# Mutating a helical minibinder against an Aeromonas DUF86 protein

The target was a DUF86 domain-containing protein from Aeromonas, possibly a single domain of it. Its site was a largely helical surface where aliphatic and aromatic side chains lay among polar and charged ones.

Target sequence: MRTSLSRYQAELSEIRAILALRTLSNLEYRAAERILQVSIEASIGVAKHWAKTLAGHTPQDAYQAFEFLVLRGELCPDTLICWSKLIGLRNTLVHDYLNIDPRDNSQCDYSWL

Starting binder, 81 residues: MSEEEKEEVRKEIKRAFDEKFKEISELIDAGLAKIRELAASSSSSSSGRERIRKARVEVEIDAGEVQNELFEEVEEKLELL

Predicted structure:
Amino acid sequence: MRTSLSRYQAELSEIRAILALRTLSNLEYRAAERILQVSIEASIGVAKHWAKTLAGHTPQDAYQAFEFLVLRGELCPDTLICWSKLIGLRNTLVHDYLNIDPRDNSQCDYSWL
Amino acid sequence: MSEEEKEEVRKEIKRAFDEKFKEISELIDAGLAKIRELAASSSSSSSGRERIRKARVEVEIDAGEVQNELFEEVEEKLELL
Repeated sequence: MRTSLSRYQAELSEIRAILALRTLSNLEYRAAERILQVSIEASIGVAKHWAKTLAGHTPQDAYQAFEFLVLRGELCPDTLICWSKLIGLRNTLVHDYLNIDPRDNSQCDYSWL
Repeated sequence: MSEEEKEEVRKEIKRAFDEKFKEISELIDAGLAKIRELAASSSSSSSGRERIRKARVEVEIDAGEVQNELFEEVEEKLELL
């Protein structure tokens, strides 16, 4: 994860440069979505690592890790809101990209997760 | 590493998380406001849909960059602890 992150940063810069000049292909949109997903997973890993140094055990999922850190006073409570926004943004892109049923869209609350 | 030095590292980790997540929240709020503005001023034209799609990808790129900065800043510090 760590050794590949600089490569993903370079790919984001390249995609930004392309987007300034033309529309992205579907493959290029998938690349941007994938890189965001990798960045989200890296942040989950860091939060779990941080929570483990404080608790002595690894939380089972991202929400538990962030919630623990907030309860310990290590993170501002607004962090949970930010996390929910970030996850909601990624999920909305997946729906657009995969041409998912609009009814499924109305069942997804952007404030969740 | 002394306990005082470890405590300073913990404070730096907290600061980085708080600052980067605030930055991400602001980026997302601004990006969604732009998307809502584009939706309100556009019909269902293909040009309007592409501007909205572009605006969403720009938010994701910006958020991804801040997330990567957070990871790089914090992971190295956590290894010291």

The binder's first helix lay against target Trp50, Leu75 and Cys82, while its second ran from target Tyr29 past Leu36 and Ser39 to Val46. All structures were predicted, and each mutation's effect on binding was read from a computed interface score rather than measured. Every candidate was made from, and compared with, the best design so far, called the parent sequence.

1. E50F+E72Q was far inferior by the score and was discarded. In the second helix, binder Glu50 had touched target Thr23 and hydrogen-bonded to Tyr29, whereas binder Glu72 had no consistent partner. Phenylalanine cannot make that bond, but the candidate could not be placed reliably on the target, so the cause remained uncertain.

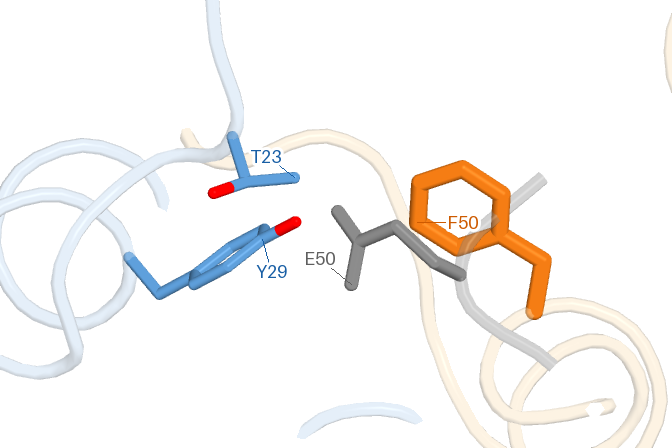
E50F overlaid on the parent's pose near target Thr23 and Tyr29, with the old side chain gray, the new one orange and target residues blue. These views use one predicted model apiece and draw its polar contacts as dashes; the text goes by what most predictions agree on, which may be fewer bonds.

2. Q67L proved far superior by the score and entered the parent sequence. Gln67, in the binder's second helix, had rested against target Ser39 and Leu86 and hydrogen-bonded to Ser43. Leucine gave up the bond, kept the other contacts and added target Ile40, suggesting that this spot rewarded nonpolar packing over a polar amide.

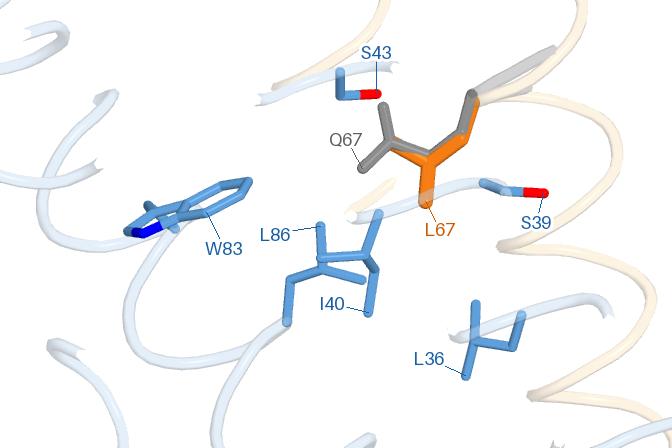
Q67L among target Ser39, Ile40, Ser43 and Leu86.

3. I13V left the score about level and was not kept. Both side chains at this first-helix position met target Trp50, so the extra carbon of isoleucine appeared dispensable.

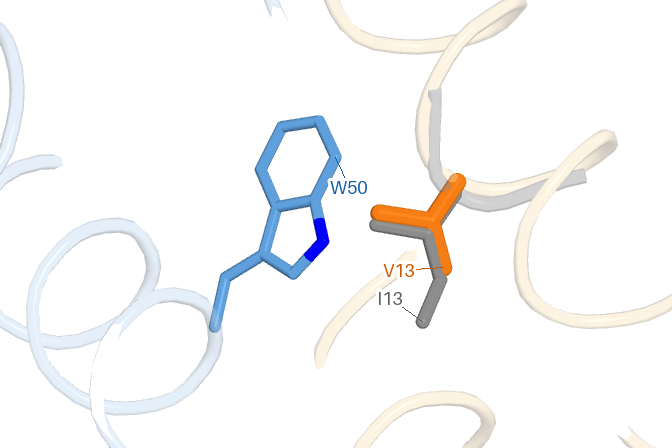
I13V beside target Trp50.

4. By the score, D18E+V57L was inferior, and the parent sequence stood. Binder Asp18 had hydrogen-bonded to the backbone of target Cys76, which the longer glutamate only grazed. Binder Leu57 kept valine's contacts with target Leu19, Leu24 and Tyr29 and added Ala32. Either the lost bond or crowding by leucine could have been responsible.

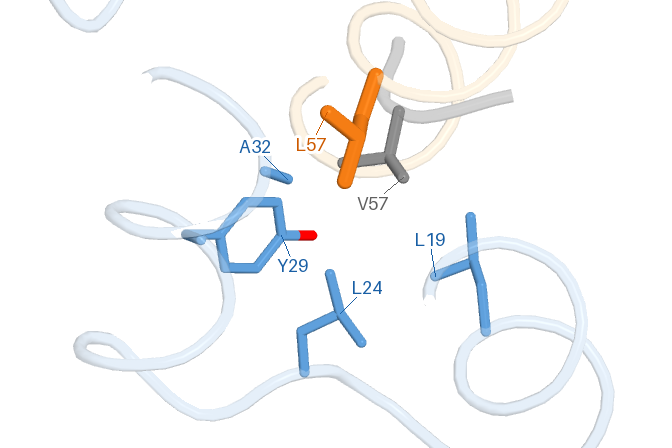
V57L with target Leu19, Leu24, Tyr29 and Ala32.

5. R53Q+I61E gave a far inferior score and was dropped. Binder Gln53 still touched target Tyr29 but lacked arginine's hydrogen bond to Asn26. Binder Ile61 had nestled against target Leu12, Ile15 and Arg16, whereas glutamate met Leu12 and Ala32. A charge among these nonpolar groups was plausibly costly, although neither mutation was tested alone.

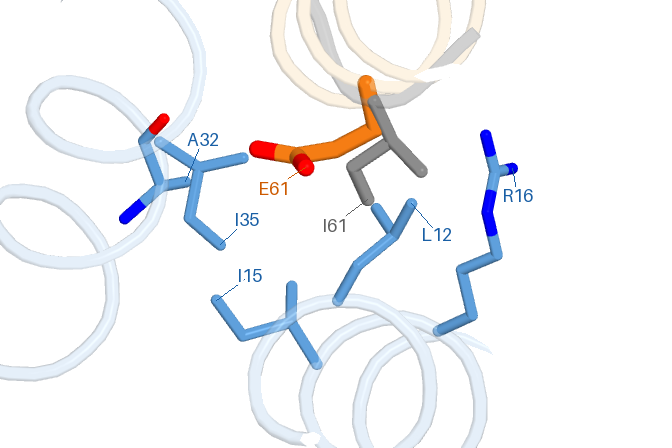
I61E near target Leu12, Ile15, Arg16 and Ala32.

6. R56A was comparable by the score, so arginine stayed. Arg56, in the binder's second helix, had only brushed target Thr92. Alanine lay against target Leu93 and Tyr97, but these contacts brought no net predicted benefit.

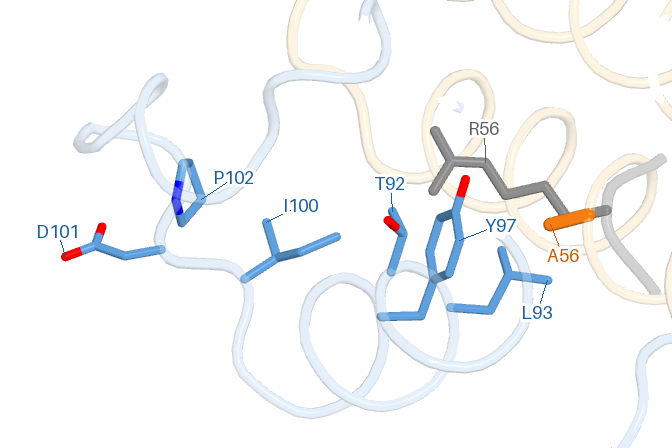
R56A with target Thr92, Leu93 and Tyr97.

7. K14V+V57W was rejected as far inferior by the score. Binder Lys14 had contacted target Trp50 and Glu74, and binder Val57 had fitted among target Leu19, Leu24 and Tyr29. Tryptophan may have been too bulky there, but the prediction gave no dependable arrangement from which to assign blame.

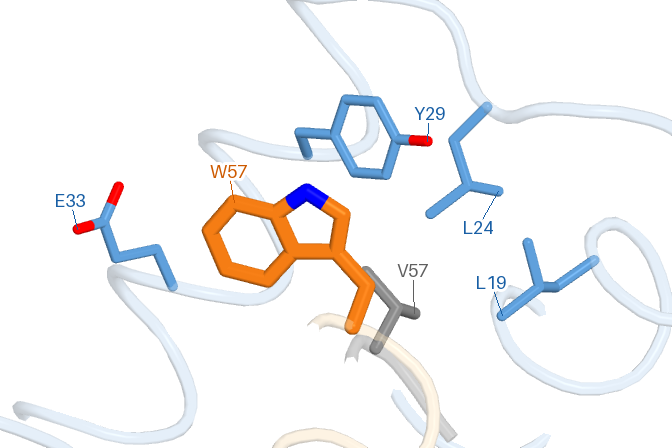
V57W with target Leu19, Leu24, Tyr29 and Glu33.

8. With R56L the score was essentially unchanged, and the parent sequence was retained. Leucine skimmed target Leu89 much as arginine had skimmed Thr92. Together with the alanine result, this suggested that binder position 56 contributed little in this background.

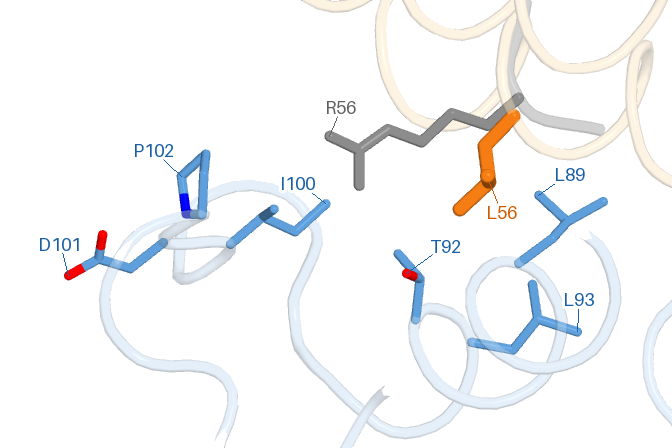
R56L near target Leu89, Thr92 and Leu93.

9. I61L+L67V was inferior by the score and was set aside. Binder Leu61 kept isoleucine's contacts with target Leu12, Ile15 and Arg16 and added Ala32. Binder Val67 still met target Ser39 and Leu86 but no longer reached Ile40, making the shortened side chain the likelier liability.

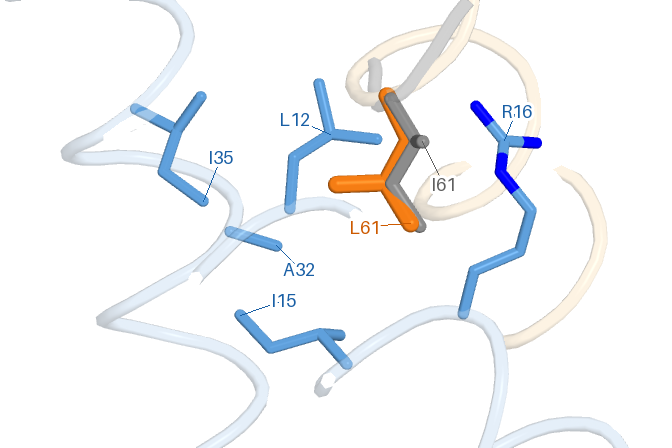
I61L among target Leu12, Ile15, Arg16, Ala32 and Ile35.

10. I61L alone was superior by the score and joined Q67L in the parent sequence. Leucine again added target Ala32 to Leu12, Ile15 and Arg16, perhaps because branching farther from the backbone fitted this patch better. Since the preceding candidate differed only by L67V, its decline could now be assigned to that mutation, which had masked a useful change.

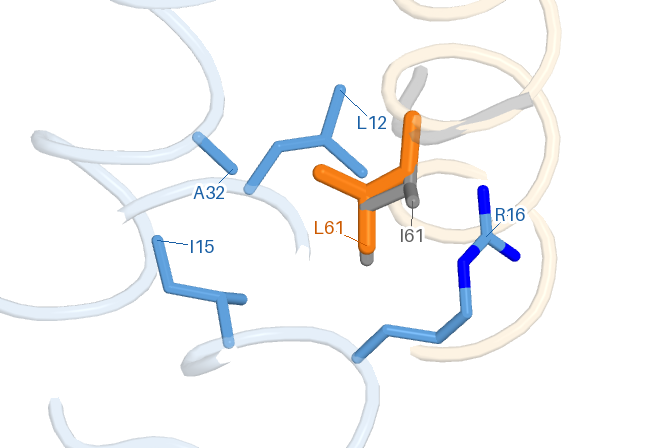
I61L beside target Leu12, Ile15, Arg16 and Ala32.

11. V59Y+E65Y scored as inferior and was not adopted. Binder Tyr59 touched target Leu89, as valine had. Binder Tyr65 exchanged glutamate's salt bridge with target Arg16 for packing and a backbone hydrogen bond with Gln9, while binder Val57 lost target Leu19 and Leu24. The new contacts apparently did not repay these losses, though the two mutations were not separated.

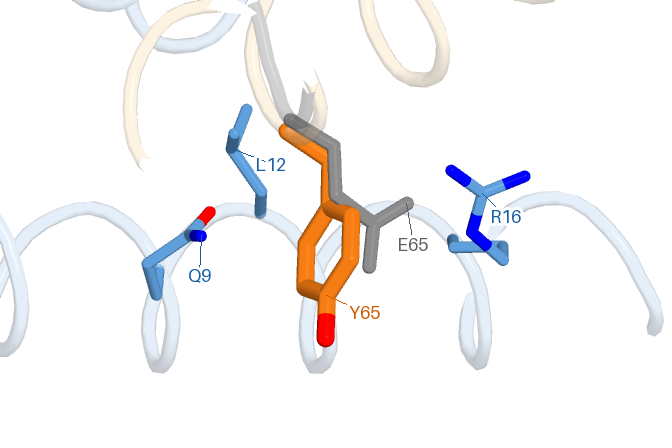
E65Y with target Gln9, Leu12 and Arg16.

12. The score for F17R+G64L was far inferior, and neither mutation was kept. Binder Phe17 had lain against target Val46, Trp50 and Leu75; arginine retained only Leu75 of these, also touching Glu74 and hydrogen-bonding to its backbone. Binder Gly64 had made a backbone hydrogen bond with target Ser39, whereas leucine pressed against Leu36 and Ile40. The binder shifted, possibly from losing an aromatic anchor, from added bulk where glycine allowed close approach, or both.

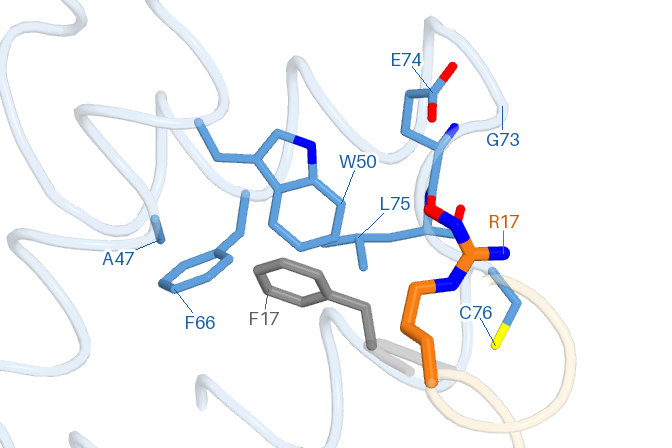
F17R near target Trp50, Glu74 and Leu75.

13. E60M+N68Q was superior by the score, and both were carried forward. Binder Glu60 had touched target Leu36 while sitting near the similarly charged Glu33. Methionine removed that presumed repulsion and fitted against target Tyr29, Glu33, Leu36 and Leu93. Binder Gln68 preserved asparagine's contacts with target Leu5 and Gln9 and its hydrogen bond to Ser39. The contacts changed more at position 60, but the gain could be credited only to the pair.

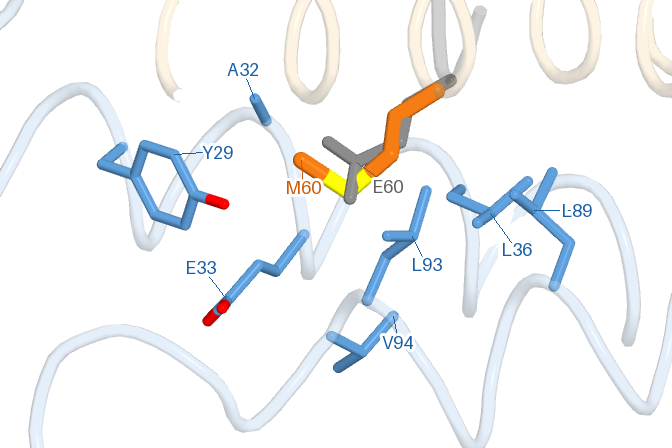
E60M among target Tyr29, Glu33, Leu36 and Leu93.

14. D62N was roughly equivalent by the score, and aspartate remained. The salt bridge from binder Asp62 to target Arg16 became a hydrogen bond, so a neutral polar partner seemed adequate at this second-helix position.

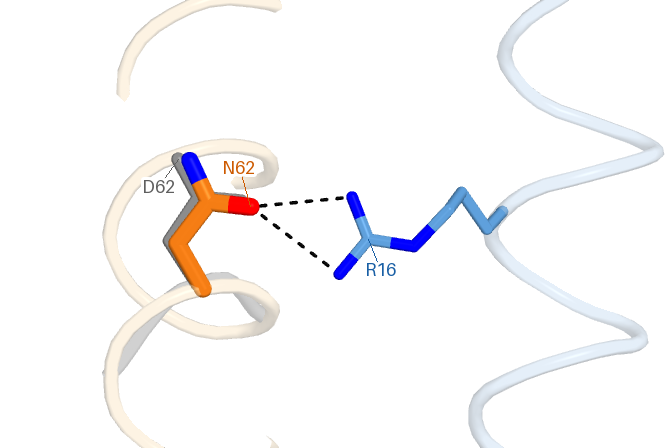
D62N beside target Arg16.

15. F17Y+R56H came out inferior by the score and was discarded. Binder Tyr17 kept the ring's contacts with target Val46, Trp50 and Leu75 and hydrogen-bonded to the backbone at Ser43 and Ala47. Binder Arg56, which in this parent touched target Leu93 and formed a salt bridge with Asp96, gave way to a histidine against Thr92. Burying a hydroxyl or losing the charge pair may have outweighed the new bonds.

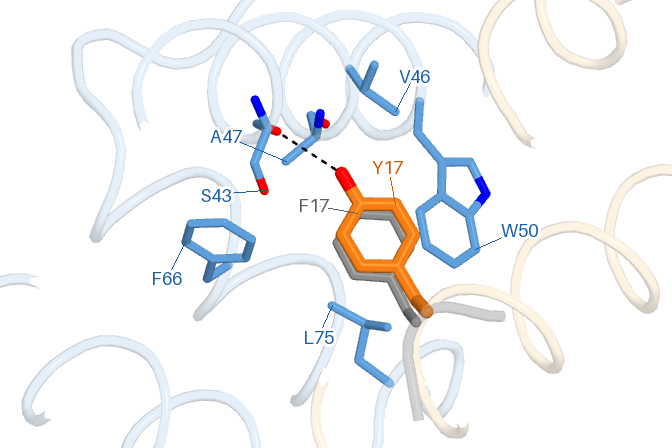
F17Y with target Ser43, Val46, Ala47, Trp50 and Leu75.

16. Judged by the score, K14R+A63L was superior, and both were retained. Binder Arg14 kept lysine's contacts with target Trp50 and Glu74 and added a salt bridge to the latter. Binder Ala63 had scarcely reached target Leu36, whereas leucine packed against it. Elsewhere, binder Phe17 traded target Val46 for Trp83, and the first helix gained target Tyr110 and Trp112. Charge pairing, fuller packing and this rearrangement could each have contributed.

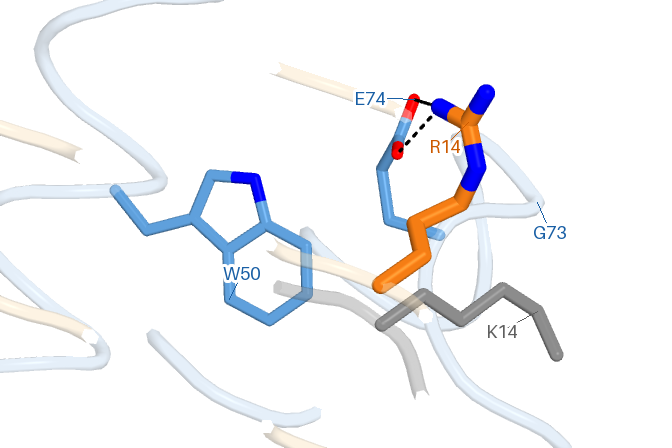
K14R near target Trp50, Gly73 and Glu74.

The best design overall carried K14R+E60M+I61L+A63L+Q67L+N68Q. It was far superior to the start by the score, and its interface was predicted with confidence.

Final sequence: MSEEEKEEVRKEIRRAFDEKFKEISELIDAGLAKIRELAASSSSSSSGRERIRKARVEVMLDLGEVLQELFEEVEEKLELL

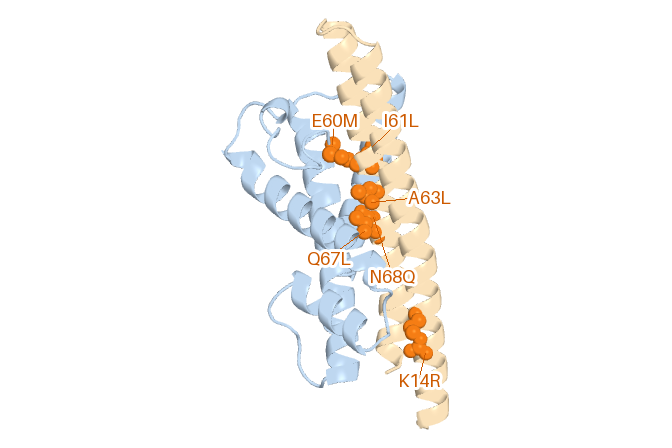
The final complex, with the target pale blue, the binder pale orange and side chains that differ from the start as orange spheres.

Against this target, the predictions favored a nonpolar face along the binder's second helix. The clearest evidence was for binder Leu67, long enough to reach target Ile40, and binder Leu61, against target Leu12 and Ile15. Binder Met60 and Leu63, each gained in a double mutant, continued that face over target Leu36. Aromatic residues also carried the modelled interface, with binder Phe17 on target Trp50 and Leu75, and the untested binder Phe21 and Phe71 on target Cys82 and Val46, respectively.

Around this core, the favored design matched polar partners: binder Arg14 with target Glu74, binder Gln68 with target Ser39, and binder Asp62 and Glu65 with target Arg16. Asparagine served about as well at binder position 62, as did valine at 13.

The predictions disfavored glutamine or valine at binder position 67. Less certainly, because these changes came in pairs, they argued against a negative charge at 60 or 61, larger residues at 57 or 64, arginine or tyrosine at 17, and aromatic replacements for Glu50 or Glu65.